# A nanobody on a flavodoxin domain: reading the interface

The surface this nanobody covers belongs to a flavodoxin domain-containing protein from Enterococcus asini. It combines a helical face with neighboring loops, mixing hydrophobic side chains with polar and charged ones.

Target sequence: MEKVVIYATKTGTSAAVAEKIAQEQKAERYSYKEMPSLTKEQAVIYVGSIYAGQILGLEKVAKRLAAASEVTLVTVGLMAPELAETQKLRAAAIKKAQSKGDFLLGAHFSLQGSLDLDKLSFPQRTLIKAMYKQGKKNPTGELGSIVTALENFQPFEWIQVTEVLEKLSV

Starting binder: EVKLVESGGGLVQPGGSLRLSCAASGFSITLAFMGWYRQTPGKQRDLVADISSGGGADYGDSVKGRFTISRDNTKNTVYLQMNSLKPEDTAVYYCAAILLDDLDDLYWGQGTQVTVSS

Predicted complex (target, then binder):
Amino acid sequence: MEKVVIYATKTGTSAAVAEKIAQEQKAERYSYKEMPSLTKEQAVIYVGSIYAGQILGLEKVAKRLAAASEVTLVTVGLMAPELAETQKLRAAAIKKAQSKGDFLLGAHFSLQGSLDLDKLSFPQRTLIKAMYKQGKKNPTGELGSIVTALENFQPFEWIQVTEVLEKLSV
Amino acid sequence: EVKLVESGGGLVQPGGSLRLSCAASGFSITLAFMGWYRQTPGKQRDLVADISSGGGADYGDSVKGRFTISRDNTKNTVYLQMNSLKPEDTAVYYCAAILLDDLDDLYWGQGTQVTVSS
């Protein structure tokens, strides 16, 4: 089974993850905007950033992905993957993408990305700091858990990708 | 598409009240951290109130006790109740959102003018 890596990235993390996966899987790597036609002899690994609650690019290419034997999905979002809310958001995004094209979902790996505060505008940093302040008032609450994960998850932890690669080795 | 639309601004006398609304579409406000900013000419936008996905609220010192931020999840709308208005509250008010899963973009409404004058 030939493996093909497709990526959709906003800030570069998903592109870097896709590059690492493609190197280790000895697979060709494409942006979702430039992906080739697929066949049933191919299995796709789709690495997509979360954007506006959806998996970047996935709805746009869902019909084309249906030509492959299966799609393994690797999502990169800022909420911690172990949170029940994160799991619900990812499931909803996947279901929405599958309504646009009948691709076969194999496995899904949800990774936590990192936030580069230095690249944010002043008002955006202000609102994020306000979010941090509110989260810290109740550290064990839902927002508090998100804030704690974001503050502690710098830089991006590559062990998450190692775990994906271990599960892909067959 | 993520969209924020403010309404409820206008002219009011000192001591008066206004209620601003921010209708959101393209995302659920239950998955966002949201705030109201205000801006006077030549100055940066200042955060005056913020509300979490769970309904927790915080305020800037100059508006605490006079302004109340709230939300209605069924209408996907955030509000700013502004009481005891002062001339220094005169500004363009902007609704803003960050999505909890995608914090590297800040979304803005178009703004609504509030003018407090006798």
């Amino acid at each position: 089974m030939e493996k093909v890596v497709i990526y959709a990235t906003k800030t570069g993390t998903s592109a870097a993850v896709a590059e690492k996966i493609a190197q280790e899987q000895k697979a060709e790597r494409y942006s979702y905007k430039e992906m080739p036609s697929l066949t049933k002899e191919q299995a796709v690994i789709y690495v997509g950033s979360i954007y506006a609650g959806q998996i970047l690019g996935l709805e746009k290419v869902a019909k084309r992905l249906a030509a492959a034997s299966e799609v393994t999905l690797v999502t990169v979002g800022l909420m911690a993957p172990e949170l029940a809310e994160t799991q619900k958001l990812r499931a909803a995004a996947i279901k929405k993408a599958q309504s646009k094209g009948d691709f076969l979902l194999g496995a899904h790996f949800s990774l936590q990305g990192s936030l580069d505060l230095d690249k944010l505008s002043f008002p955006q940093r202000t609102l994020i700091k306000a979010m941090y302040k509110q989260g810290k008032k109740n550290p064990t609450g839902e927002l508090g858990s998100i804030v704690t994960a974001l503050e502690n998850f710098q830089p991006f932890e590559w062990i998450q990708v190692t775990e994906v690669l271990e599960k892909l080795s067959v | 598409e993520v969209k924020l639309v403010e309404s409820g601004g206008g002219l009011v006398q000192p001591g008066g009240s206004l209620r601003l609304s921010c209708a959101a579409s393209g995302f659920s406000i239950t998955l966002a951290f949201m705030g109201w900013y205000r801006q006077t000419p030549g100055k940066q936008r200042d955060l005056v109130a913020d509300i979490s996905s769970g309904g927790g609220a915080d305020y800037g010192d100059s508006v605490k006790g006079r302004f109340t931020i709230s939300r209605d999840n069924t209408k996907n709308t955030v509000y700013l109740q502004m009481n005891s208005l002062k001339p220094e509250d005169t500004a363009v008010y902007y609704c803003a959102a960050i999505l909890l899963d995608d914090l590297d973009d800040l979304y803005w409404g178009q703004g609504t003018q509030v003018t407090v004058s006798s």

Every verdict on binding here is a prediction drawn from a modeled interface, so neither structures nor outcomes are measured. Each step alters the reference, the best design so far, and replacements carry forward only where stated. Replaced residues always belong to the binder, and numbering is sequential along each chain rather than following an antibody scheme.

## The helical face

Step 1 combines F33->M, G35->Y and L99->V. In the binder's first loop, CDR1, F33 rests against target L127, A130, M131, Q134 and L143, and G35 grazes L127. In CDR3, L99 meets target A52. Assuming the binder acquires all three, the complex is predicted to be far less stable. No reliable binding geometry emerges, so contacts cannot explain why.

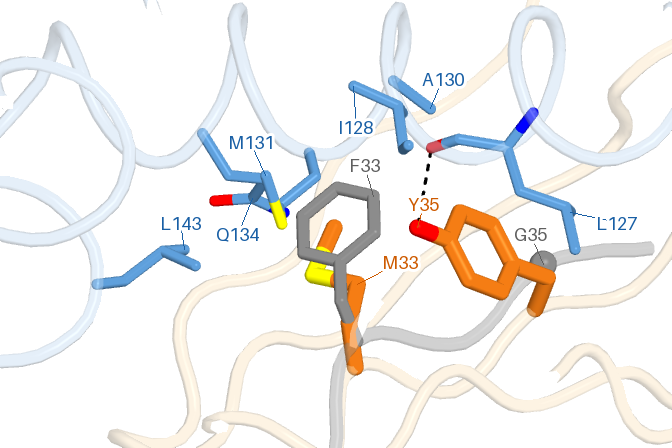
F33->M and G35->Y near target L127, M131 and L143, with old side chains gray, new ones orange and target residues blue. In every panel, a dashed line is a polar contact in that particular model; the text goes by what most predictions agree on, which may be fewer bonds.

Step 2 makes D58->T in CDR2, where the aspartate forms a salt bridge with target K137. In silico, affinity declines relative to the reference. Threonine only brushes target A130 and Q134, and binder D50 and G56 lose their hydrogen bonds to Q134. The charge pair probably helps hold this loop against the helix.

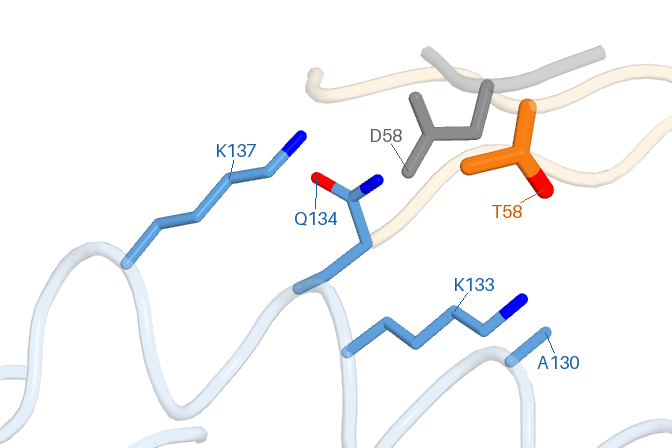
D58->T beside target A130, K133, Q134 and K137.

## CDR3 and the target's loops

Step 3 brings L31->I, L99->F and D102->N. L31 touches target E85 and L89, and L99 touches A52. D102 pairs with target K10, leans on Y51 and hydrogen-bonds to the A52 backbone. Predicted affinity comes out ahead, and this becomes the reference. I31 meets target A52 and L89, F99 keeps A52, N102 makes only glancing contacts, and binder Y107 gains a hydrogen bond to target Y51. No single replacement can take the credit.

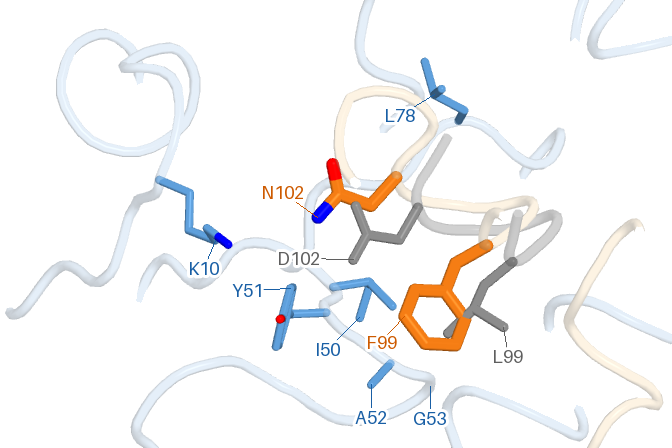
D102->N and L99->F near target K10, Y51 and A52.

Step 4 tries I51->H, L100->M and D101->V. I51 grazes target Q134, and L100 touches M79 and I146. D101 nestles against target I50, G77 and M79, hydrogen-bonds to the L78 and M79 backbone, and pairs with R90. The prediction is that binding weakens greatly. H51 stays marginal, M100 keeps only target I146, and V101 only M79. Valine has no polar side-chain atoms, making the lost network the leading suspect.

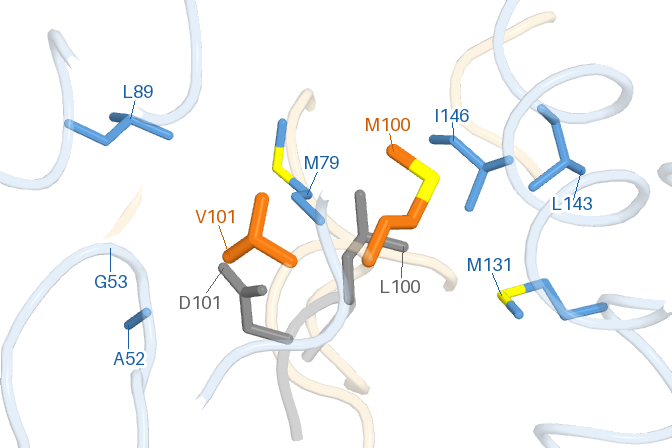
D101->V and L100->M near target M79, L89 and I146.

Step 5 introduces F33->L, D104->Y and D105->R. F33 spans the helical face, D104 contacts target T11 and Q124, and D105 pairs with K10 and touches Y51. With these replacements, the complex is expected to be far less stable. Y104 adds contacts, but L33 retains only target L127 and M131, and R105 loses the salt bridge. Thinner packing and a reversed charge near lysine may both contribute.

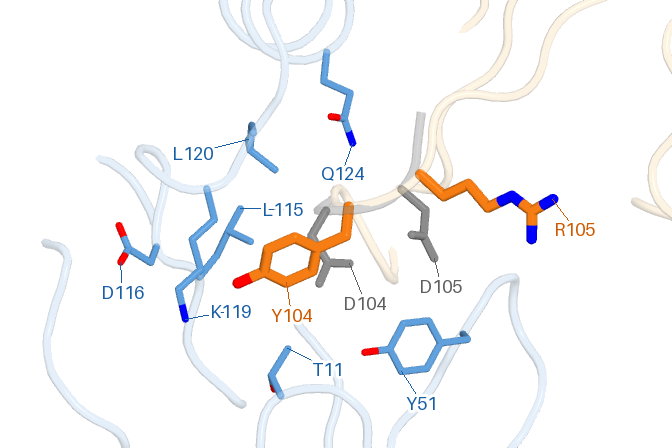
D104->Y and D105->R near target T11, Y51, L115 and Q124.

Step 6 combines D58->S, D105->E and L106->H. The aspartates pair with target K137 and K10 respectively, while L106 lies on target P123 and Q124. Computed affinity falls far below the reference. H106 hydrogen-bonds to target Q124 but leaves P123, and both salt bridges vanish, a plausible cost. Even the still-negative E105 misses target K10, suggesting that geometry matters alongside charge.

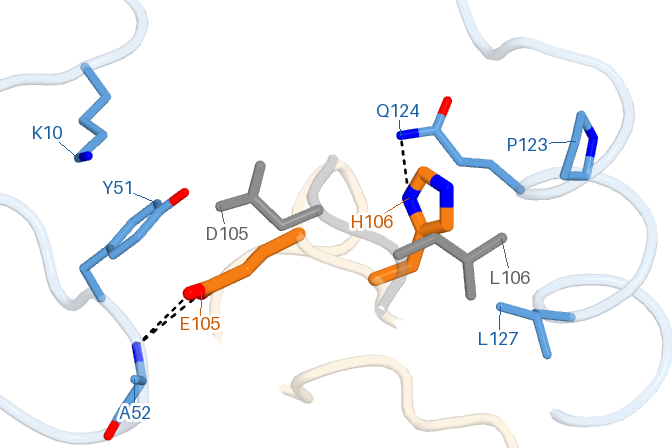
L106->H and D105->E near target K10, Y51, P123 and Q124.

## Around target M79 and A52

Step 7 makes D101->E, at the aspartate linking target R90 with the L78 and M79 backbone. Set against the reference, modeled affinity comes out ahead, and E101 is carried forward. Glutamate keeps the same partners, while binder G26 gains a backbone hydrogen bond to target Q54 and binder L100 reaches target M131. The extra methylene may let the binder settle better while preserving the acid's network.

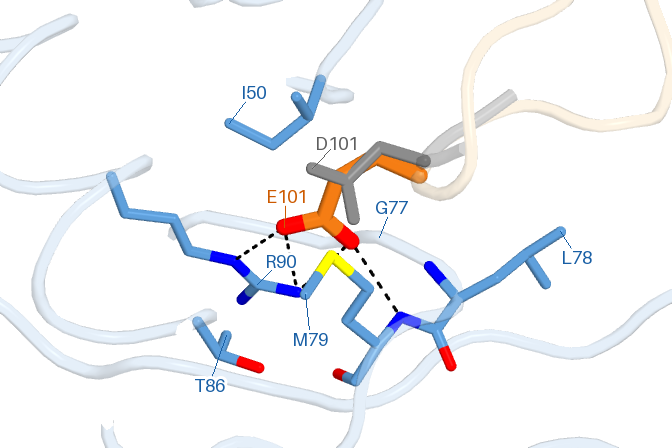
D101->E among target I50, L78, M79 and R90.

Step 8 tries I51->N, L100->I and Y107->W. I51 skims target Q134, L100 contacts M79, M131, L143 and I146, and Y107 brushes K10, Y51 and A52. The trio is predicted to weaken binding. N51 remains peripheral and W107 settles on target Y51, but I100 loses M131 and L143. Isoleucine's branching near the backbone might suit this loop poorly, though its effect is not isolated.

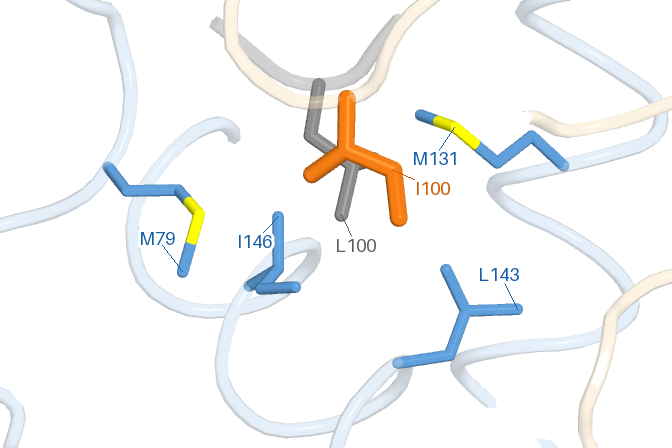
L100->I facing target M79, M131, L143 and I146.

Step 9 brings L100->F, E101->Q and Y107->H. L100 occupies the same hydrophobic patch, E101 pairs with target R90, and Y107 touches the target only lightly. Should the binder take all three, the modeled complex is less stable. F100 meets target M131, E142 and I146, and H107 hydrogen-bonds to Y51. Neutral Q101 keeps the hydrogen bonds to the target backbone but loses the salt bridge, so missing charge is a likely contributor.

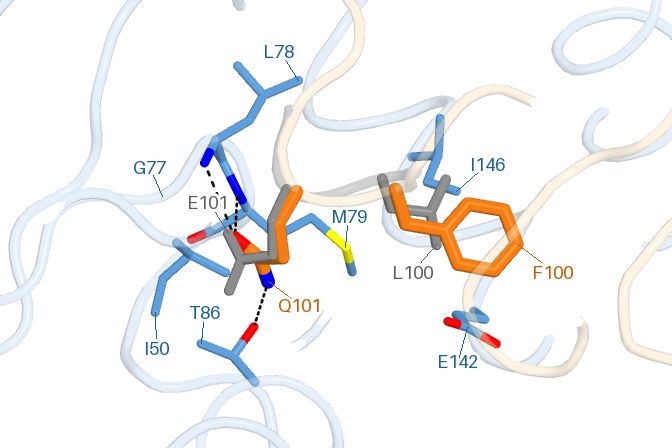
E101->Q and L100->F near target L78, M79, E142 and I146.

Step 10 makes F99->P, replacing the residue lying against target A52. In silico, affinity drops steeply. Proline scarcely reaches A52, and neighboring binder L100 loses target M79 and M131. Proline restricts the backbone, so it may distort CDR3 as well as remove packing.

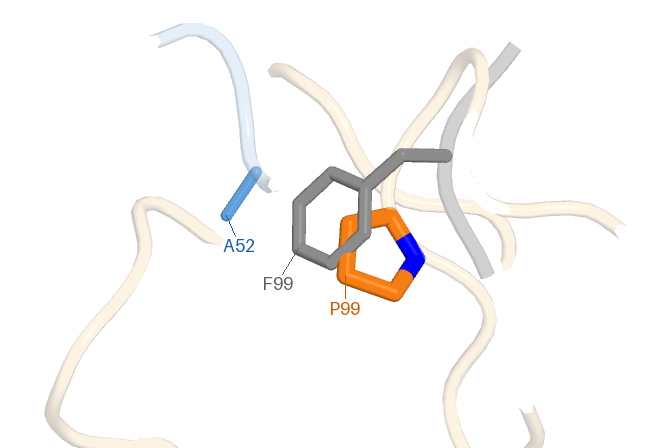
F99->P beside target A52.

Step 11 tries F99->G at the same contact with target A52. Predicted affinity comes out behind the reference. Glycine makes no lasting contact with the target. Together with the proline result, this suggests that a substantial side chain here helps, through packing or by supporting the loop.

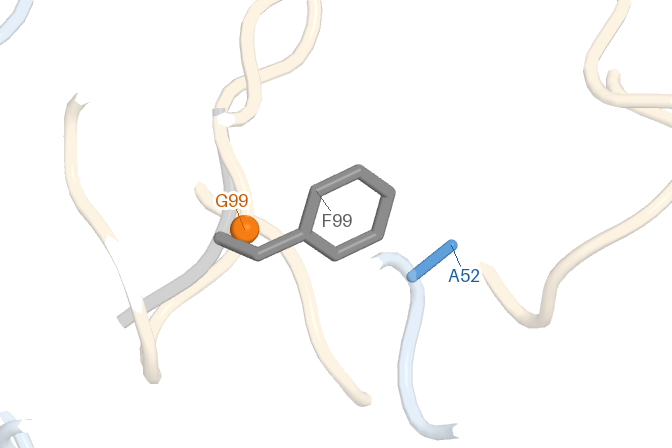
F99->G beside target A52.

Step 12 makes L100->A, where leucine touches target M79, M131, L143 and I146. The prediction is that binding strengthens, and A100 joins the reference. Alanine contacts target M79, E142 and I146, while binder D104 gains target T11. A small side chain may ease crowding, although the contacts alone do not establish this.

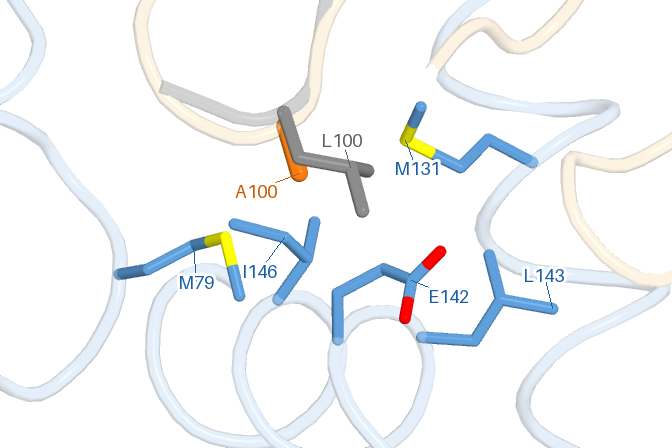
L100->A near target M79, M131, E142 and I146.

Step 13 introduces N102->M. In the current reference, N102 leans on target Y51 and hydrogen-bonds to the A52 backbone. Assuming the binder acquires methionine, the complex is expected to be less stable. M102 touches target K10 instead, and binder D104 loses its hydrogen bond to target Y51. A short polar side chain seems better suited to this exposed backbone.

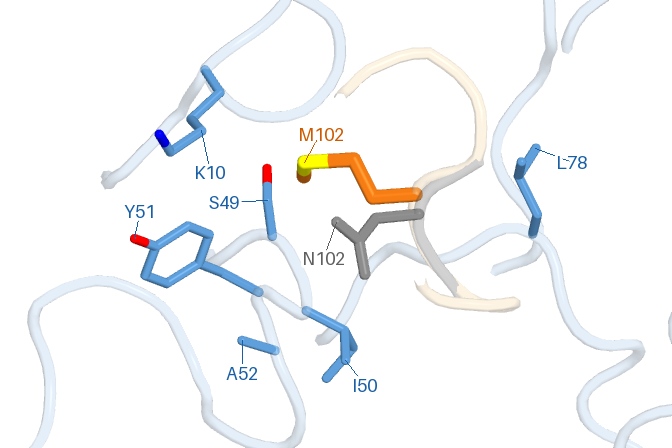
N102->M near target K10, Y51 and A52.

## The helices and the CDR3 tip

Step 14 combines D50->N, D58->Y and I98->L. D50 contacts target A130 and Q134, D58 pairs with K133 and K137, and I98 lies against L127 and I128. Computed affinity declines sharply. N50 retains the hydrogen bond to target Q134, L98 trades I128 for M131, and Y58 rests on A130 without either salt bridge. As step 2 suggests, losing that acid probably contributes.

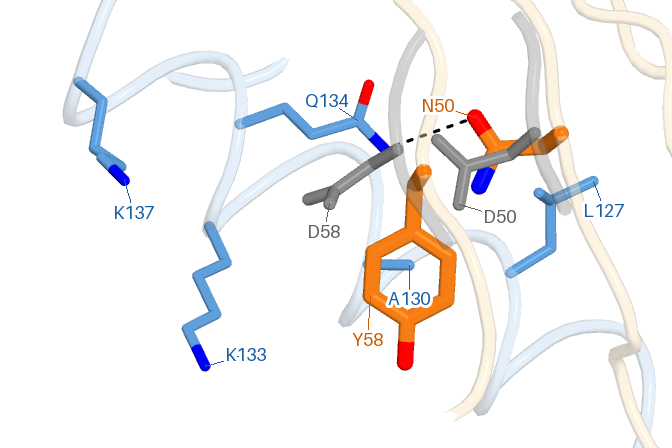
D50->N and D58->Y along target A130, K133, Q134 and K137.

Step 15 makes L103->F in a pocket lined by target L78, L115, I128, M131 and I146. Against the reference, modeled affinity comes out behind. Phenylalanine keeps those partners and adds target L150, but binder D104 and D105 lose their packing against target Y51. The larger ring may displace its neighbors, so extra pocket contact need not help.

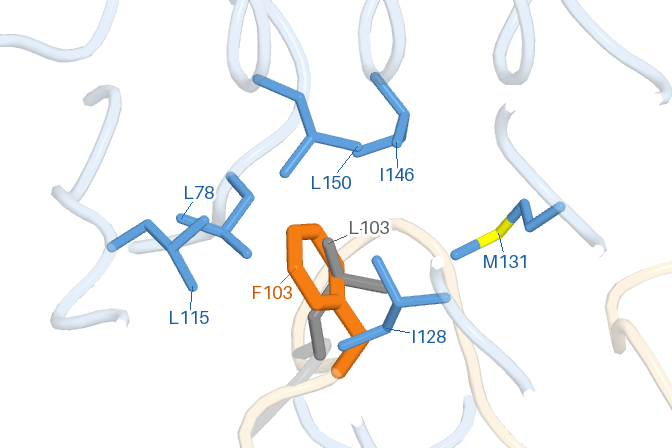
L103->F among target L78, L115, M131 and L150.

Step 16 tries E101->Y, at the glutamate bonded to target R90 and the L78 and M79 backbone. Binding is predicted to weaken greatly. Tyrosine lies against target I50, G53, M79 and L89 but makes none of those bonds. Aromatic packing apparently cannot substitute for a well-placed carboxylate.

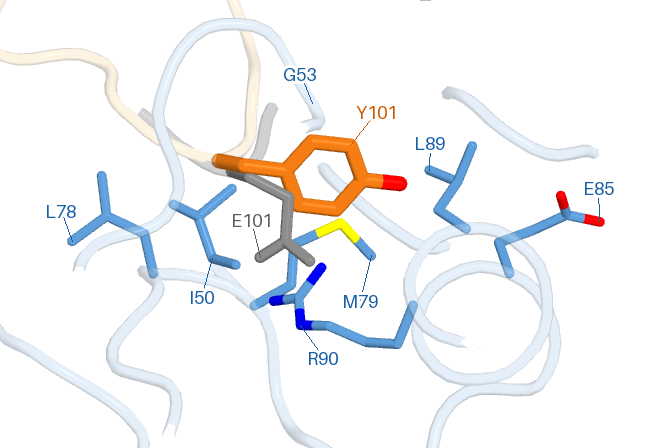
E101->Y near target I50, M79, L89 and R90.

Step 17 brings I31->L, F33->L and A57->G. I31 touches target L89, F33 covers the patch around M131, and A57 grazes Q134. With all three, the predicted complex is far less stable. L31 moves to target G53, L33 keeps only L143, and G57 has no lasting partner. Binder D50 and G56 lose their hydrogen bonds to target Q134. Losing the ring may unseat this face, but the replacements cannot be separated.

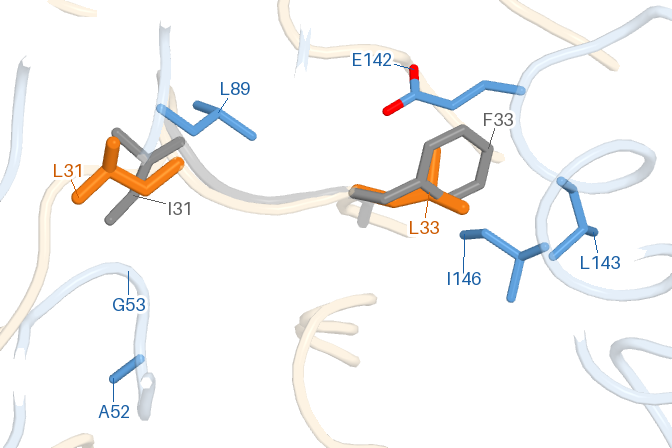
F33->L and I31->L near target G53, L89 and L143, with the old binder overlaid on the new pose.

## The interface as a whole

The best design is the reference from step 12. It carries L31->I, L99->F, L100->A, D101->E and D102->N, and is predicted to bind far better than the start.

Final binder: EVKLVESGGGLVQPGGSLRLSCAASGFSITIAFMGWYRQTPGKQRDLVADISSGGGADYGDSVKGRFTISRDNTKNTVYLQMNSLKPEDTAVYYCAAIFAENLDDLYWGQGTQVTVSS

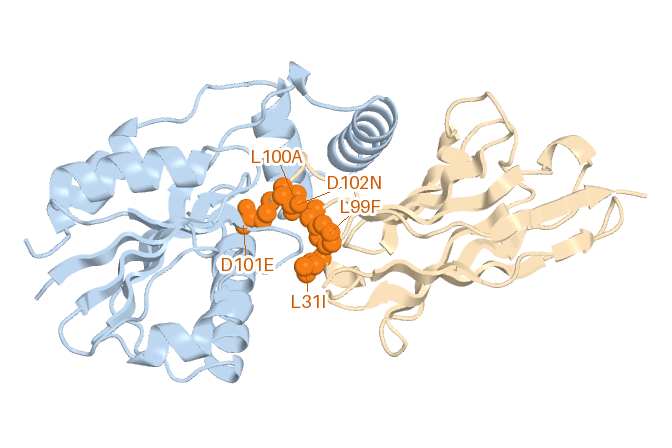
The final complex, with the target pale blue, the binder pale orange and side chains differing from the start as orange spheres.

In CDR3, the predictions favor an acid at binder position 101, preferably glutamate, to engage target R90 and the L78 and M79 backbone. Around it, they favor phenylalanine over glycine or proline at 99, a small alanine at 100, polar asparagine over methionine at 102, and leucine over phenylalanine at 103, in the hydrophobic pocket.

On the helical face, they favor aspartate at binder position 58, opposite target K133 and K137, with binder D50 and G56 hydrogen-bonding to target Q134. Aromatic binder F33 over target M131 and acidic binder D105 beside target K10 also look worth keeping, though that evidence comes only from combined replacements. The models discourage removing these acids, constraining or stripping position 99, and adding bulk to CDR3 merely to touch more of the target.